# Substitutions in a nanobody against a Marinifilaceae 8-oxo-dGTP diphosphatase

The target was an 8-oxo-dGTP diphosphatase from Marinifilaceae, or possibly one domain of it.

Target sequence: MKPIQVSAAIIRKGDFILVAQRNHHDDLGLKWEFPGGKIEANETDEECMVRELHEEFGIQSKVTGFLGESTHNYGSKIVCLKAFFVEHVSGEFQKRVHQNIKWVHVNELKDMDWAPADIKLVDLLLEYLQSSN

Starting nanobody (VHH): DVQLVESGGGLVQAGGSLRLSCAASGFTFSSYNMYWGRQAPGKGREWVSDIIRDGGTTYYASSVKGRFTISRDNAKNTLYLQMNNLKPEDTALYYCVKADSLGKVRDDVWGQGTQVTVSS

Structure prediction before any mutation:
Amino acid sequence: MKPIQVSAAIIRKGDFILVAQRNHHDDLGLKWEFPGGKIEANETDEECMVRELHEEFGIQSKVTGFLGESTHNYGSKIVCLKAFFVEHVSGEFQKRVHQNIKWVHVNELKDMDWAPADIKLVDLLLEYLQSSN
Amino acid sequence: DVQLVESGGGLVQAGGSLRLSCAASGFTFSSYNMYWGRQAPGKGREWVSDIIRDGGTTYYASSVKGRFTISRDNAKNTLYLQMNNLKPEDTALYYCVKADSLGKVRDDVWGQGTQVTVSS
Repeated sequence: MKPIQVSAAIIRKGDFILVAQRNHHDDLGLKWEFPGGKIEANETDEECMVRELHEEFGIQSKVTGFLGESTHNYGSKIVCLKAFFVEHVSGEFQKRVHQNIKWVHVNELKDMDWAPADIKLVDLLLEYLQSSN
Repeated sequence: DVQLVESGGGLVQAGGSLRLSCAASGFTFSSYNMYWGRQAPGKGREWVSDIIRDGGTTYYASSVKGRFTISRDNAKNTLYLQMNNLKPEDTALYYCVKADSLGKVRDDVWGQGTQVTVSS
């Protein structure tokens, strides 16, 4: 089974990271995730990332870098989350698909109830932030 | 192929009741969360109510809470929506939906819908 390619956004404001809570009717409902979605044919990874943030939040954004990836096997699907650093360019965040959104201090990221595929991304992000200090 | 066939819609006077049913096939019904969505004339689709795969947990939009009751019968592969005290603003095409959003990949399947019309 070939992994489905999925974008995930790391949006920073100082020491705070934007995290999103899955809707209660979604699989893994109410767990927390980095926002994103499926990378479609006929778009680049970066185009997908910008498109998904517009669809989910109504914001304009740009990709500024790549953090890494996490492949996770849910049984019925295998997904590869590609995590990108993202700059919020304009627009007010609107909750269009998530139960909640939250700016979480980097020191508190491990305390969140993460969706399984996002756990490795949290570890990668914390390693990145430590090596950058 | 996944099939979702809604029934039980119709014309009803305000204050009346209807019970919608959704017959599901082509997948393991008991393994999926299910929900009802609706689309009023000239408006986008909106979520109405959902029920978790085990049947024990339900959620409702504020506009229908206390009036609508979602249920499922996993043995019969059937989803239900009991609608009481109907209002004209409940007029819409009602859809049965198989939820599927693992891994940020939205693969929800929508039925064709059943029309509910509430006259004042």

The target site comprised a loop carrying H24, H25, D26 and D27, a loop carrying Y74 and K77, and strands where acidic E33 lay beside nonpolar V6 and L81. The nanobody met the histidines with CDR1, CDR2 and framework residues, and the rest with CDR3. Numbering is sequential along each chain and follows no antibody scheme.

All structures and binding outcomes were computed, not measured. Each mutant was made from the best design so far, called the template.

## 1. S101T

S101 in CDR3 hydrogen-bonded to target R22 and D27 and rested against D26. Against the template, S101T tied on predicted affinity and was not kept. Threonine preserved these contacts and added a hydrogen bond to D27, suggesting that either small hydroxyl side chain fitted.

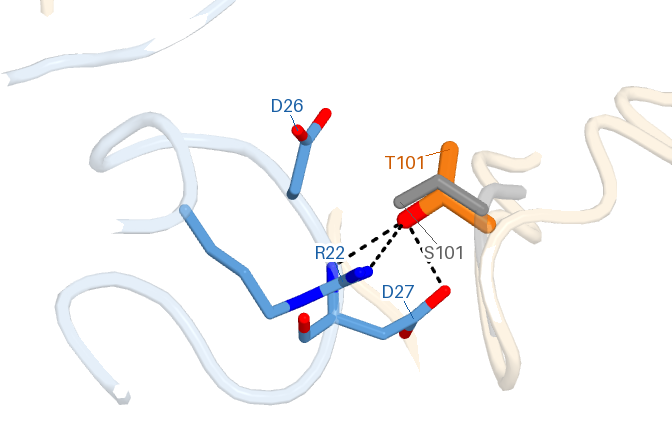
S101T, with the old side chain in gray, the new one in orange, and target R22, D26 and D27 in blue. Dashes in these pictures mark polar contacts in a single prediction; some don't hold up in repeat predictions, and the text doesn't count them.

## 2. L102V

L102 in CDR3 lay against target D27, L28, Y74 and K77, with a backbone hydrogen bond to K77. Computed binding strength for L102V seemed level with the template, which was retained. Valine lost that bond and the L28 contact, while binder V105 gained packing on K77. Leucine's extra length appeared dispensable.

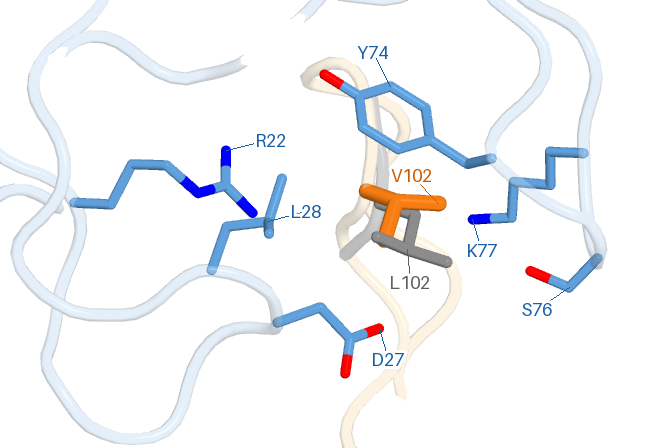
L102V with target D27, L28, Y74 and K77.

## 3. R106N

R106 in CDR3 formed a salt bridge with target D26. According to the structural model, R106N left binding about unchanged, and it was not adopted. Asparagine made no stable contact, so the bridge probably contributed little net benefit.

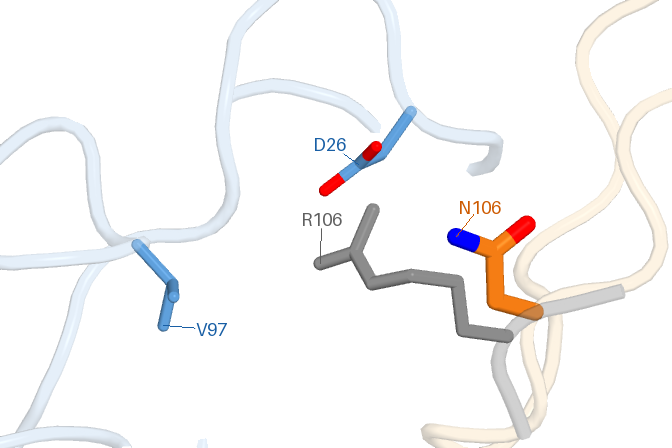
R106N with target D26 and V97.

## 4. D50P/K104R

D50 in CDR2 hydrogen-bonded to target H24 and touched H25. K104 in CDR3 formed salt bridges with target E33 and D118, bonded to the F34 backbone, and contacted V6, G36 and L81. The binder bearing D50P/K104R underperformed the template in the prediction and was dropped. No reliable complex emerged. Proline may have distorted its strand, or arginine may have fitted poorly, but the effects could not be separated.

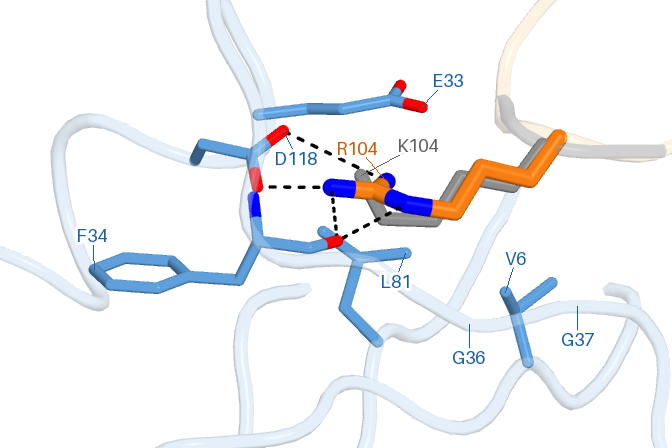
K104R with target V6, E33, F34, G36, L81 and D118.

## 5. F29V/R106Y

F29 in CDR1 had no persistent target contact, while binder R106 paired with target D26. Versus the template, F29V/R106Y was predicted to bind better, and it became the new template. V29 made no stable contact either, but Y106 both hydrogen-bonded to D26 and lay against it. Nearby, V105 gained packing on target K77, while L102, K104 and V105 lost packing on target K77, L81 and K38, respectively. Tyrosine's ring and hydroxyl plausibly suited D26, although neither substitution was tested alone.

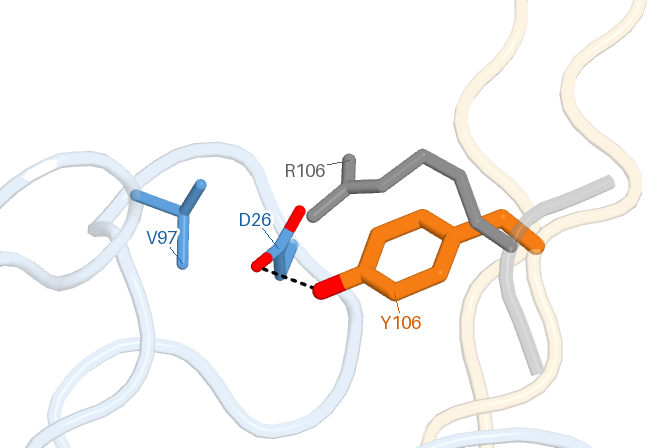
R106Y with target D26 and V97.

## 6. D100E/K104N

D100 in CDR3 formed a salt bridge with target K77 and sat near the like-charged D27. Binder K104 paired with target E33 and D118. The D100E/K104N mutant probably bound far worse, going by the model, and was discarded. It could not be placed with confidence. Losing lysine's charge was a plausible cause, though the longer glutamate may also have mattered.

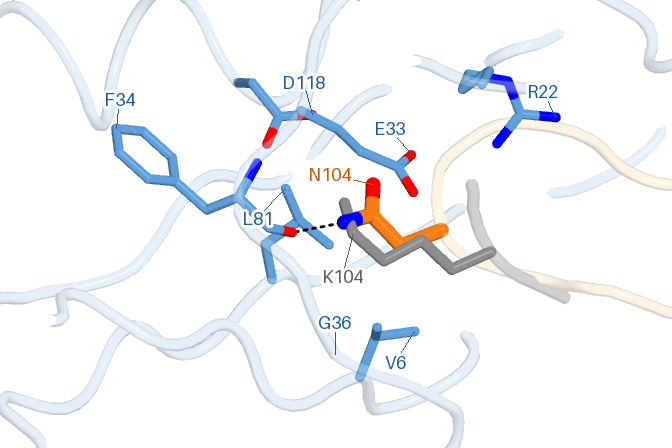
K104N with target V6, E33, G36 and D118.

## 7. V105M

V105 in CDR3 touched target I4 and K77 and made a backbone hydrogen bond to K77. Against the template, V105M lost heavily on predicted affinity and was rejected. There was no dependable pose to inspect, but long, flexible methionine may not have fitted where compact valine did.

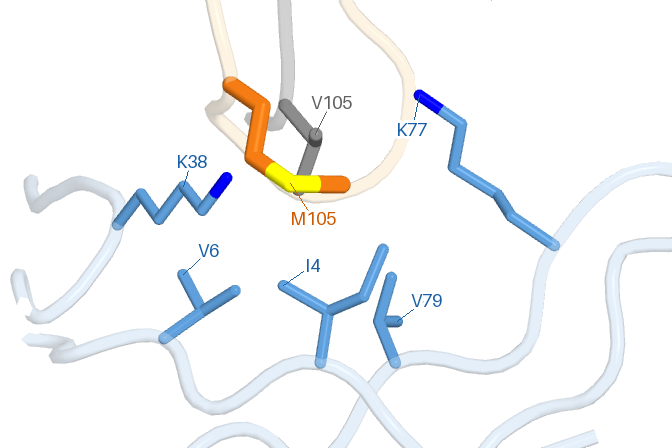
V105M with target I4, V6, K38 and K77.

## 8. R53S

R53 in CDR2 had no lasting contact with the target. Modelled binding strength for R53S seemed higher than for the template, and the substitution was carried forward. Serine did not engage the target either, so the contacts did not explain the gain.

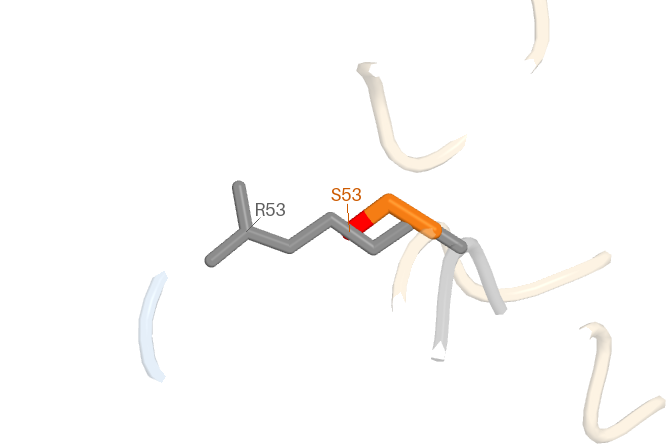
R53S, with no target residue near enough to be drawn.

## 9. K104L

K104 in CDR3 lay against target V6, E33 and G36, its charge paired with E33 and D118. According to the structural model, K104L greatly decreased binding, so lysine stayed. No trustworthy pose was found. Leucine offered hydrocarbon surface without a charge, which suggested that these acidic residues needed a positive partner.

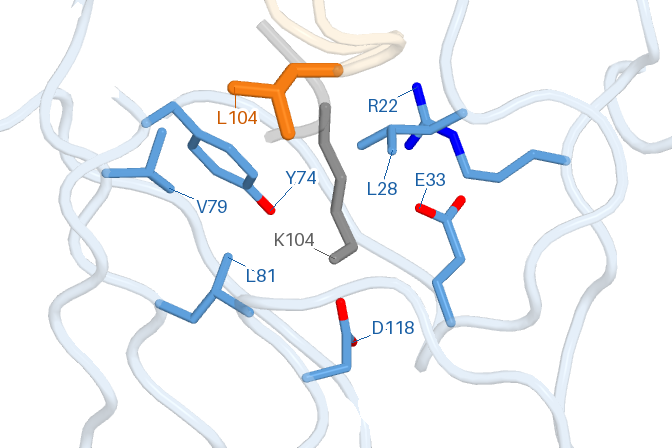
K104L with target E33, L81 and D118.

## 10. I52T

I52 in CDR2 only grazed target H24 and H25. The binder bearing I52T fell far short of the template in predicted binding and was dropped. Threonine made no stable contact. Binder N33 also lost its hydrogen bond to the target H25 backbone, and L102 its backbone bond to target D27. Isoleucine's nonpolar bulk may have helped seat the binder against this loop.

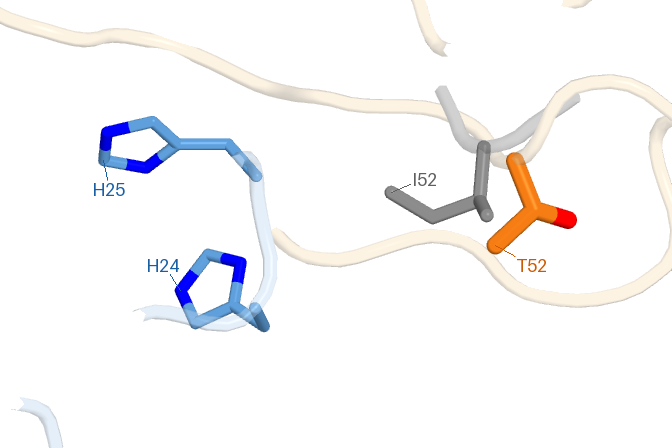
I52T with target H24 and H25.

## 11. D107S

D107 in CDR3 formed a salt bridge with target K77. Versus the template, D107S was predicted to bind far worse and was not kept. Serine lost touch with K77, as did the backbone bond from D100 and the packing from V105, although L102 gained a backbone bond to it. The aspartate probably helped hold this target lysine against CDR3.

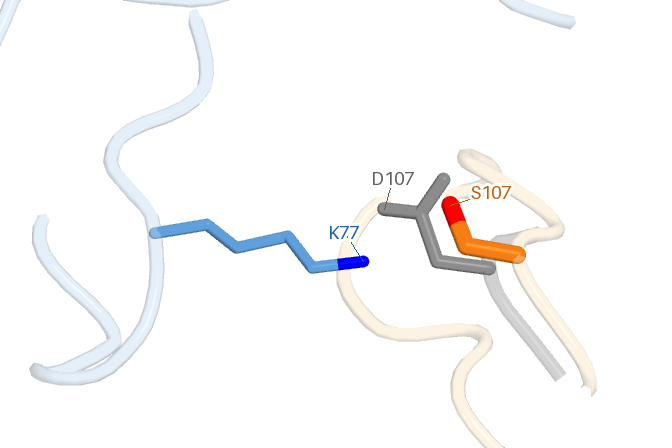
D107S with target K77.

## 12. G103S

G103 in CDR3 lightly brushed target V6, Y74, V79 and L81. By computation, the G103S mutant probably bound much worse, and glycine was retained. Serine hydrogen-bonded to Y74 and touched V79, but neighboring packing shifted, and binder S101 and L102 lost hydrogen bonds to target R22 and D27, respectively. Even a small side chain may have crowded the site or altered the loop's backbone.

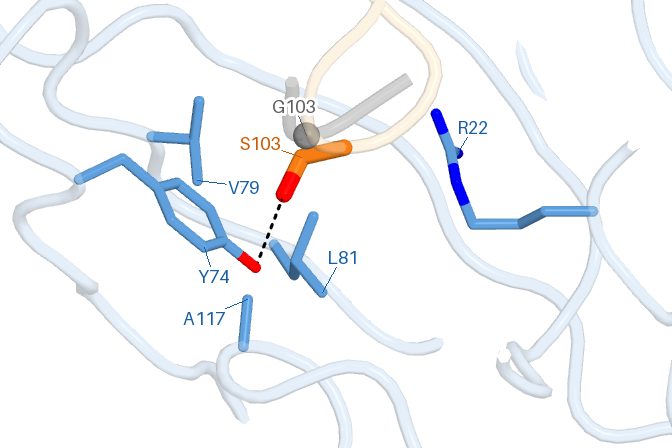
G103S with target R22, Y74, V79 and L81.

## 13. S101R/V105I

In CDR3, S101 bonded to target R22 and D27, and V105 contacted target I4 and K77. Against the template, S101R/V105I lost by a wide margin on predicted affinity and was discarded. R101 formed a salt bridge with target D26, while binder Y106 lost its hold on that residue. I105 touched target I4, V6 and K38 but left K77, and binder D100 lost its backbone bond to K77. Competition for D26, disruption around K77, or both could have been responsible.

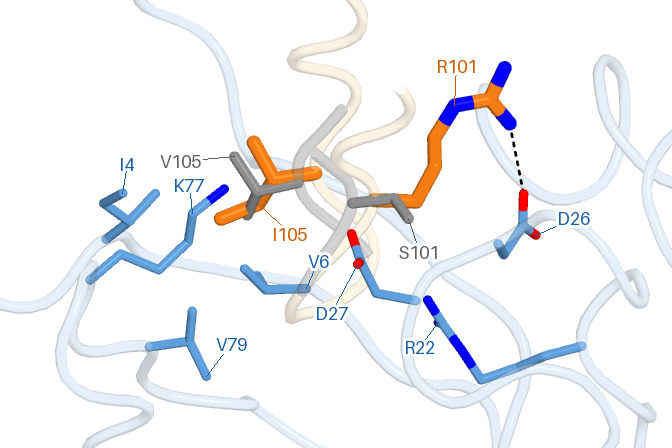
S101R/V105I with target I4, V6, R22, D26, D27 and K77.

## 14. Y32A

Y32 in CDR1 made no consistent target contact. Computed binding strength for Y32A seemed higher than for the template, and this mutant replaced it. Alanine added no contact, and binder S101 lost its side-chain hydrogen bond to target R22, leaving the improvement unexplained.

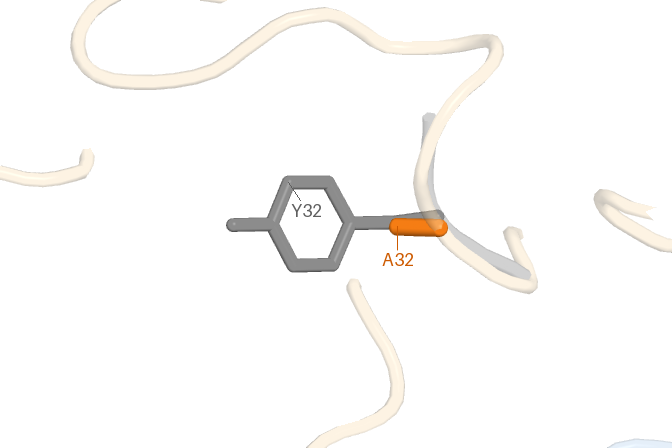
Y32A, with no target residue close enough to be shown.

## 15. S101D

S101 in CDR3 still touched target D26 and shared backbone-mediated hydrogen bonds with R22 and D27. According to the structural model, S101D sharply decreased binding, and it was rejected. The binder's placement became uncertain, perhaps because D26 and D27 repelled the added negative charge.

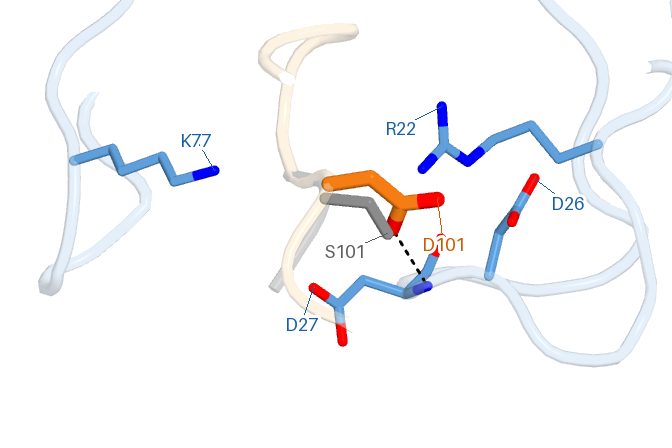
S101D with target R22, D26, D27 and K77.

## 16. S101R/V105D

In CDR3, S101 lay beside target R22, D26 and D27, and V105 against target I4 and K77. The binder bearing S101R/V105D greatly underperformed the template in the prediction and was dropped. No reliable pose was obtained. Aspartate beside nonpolar I4 was plausibly costly, as was arginine's bulk, but neither could be singled out.

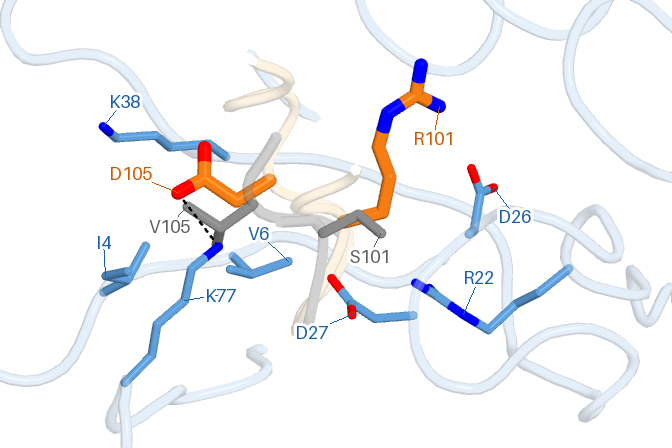
S101R/V105D with target I4, R22, D26, D27 and K77.

## The resulting design

The best design carried F29V/Y32A/R53S/R106Y. It was predicted to bind far better than the starting nanobody, with a confidently modelled interface.

Final sequence: DVQLVESGGGLVQAGGSLRLSCAASGFTVSSANMYWGRQAPGKGREWVSDIISDGGTTYYASSVKGRFTISRDNAKNTLYLQMNNLKPEDTALYYCVKADSLGKVYDDVWGQGTQVTVSS

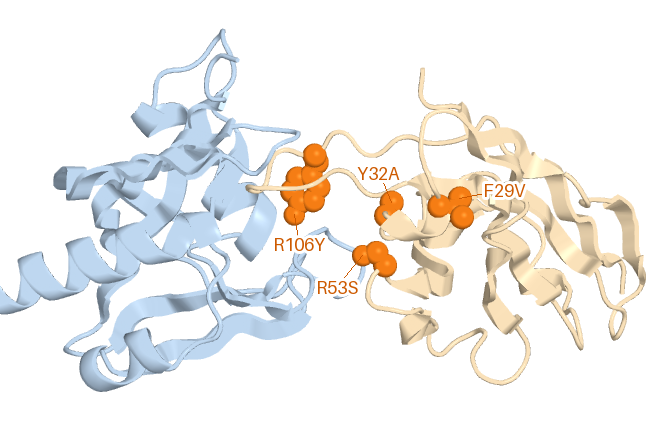
The final complex, with the target in pale blue, the binder in pale orange, and side chains that differ from the start as orange spheres.

## What the target wants from a binder

The predictions favored an interface led by CDR3, with lysine at 104 facing the target's acidic residues (E33 and E56 in the final model). They favored aspartate at 107, which joined D100 in pairing with target K77, along with glycine at 103 and compact valine at 105. Position 101 accepted serine or threonine, and 102 leucine or valine. Tyrosine at 106, against target D26, was favored in combination with F29V.

Binder N33, Y35, W47, D50 and Y59 held the target's histidine loop, with isoleucine preferred to threonine at nearby 52. Small residues at 32 and 53 also helped, for reasons the contacts did not reveal.

The predictions argued against removing the charge at 104 or 107, placing an acid at 101, or adding bulk at 103 or 105. Within CDR3, a new contact was no assurance of better predicted binding when its neighbors lost theirs.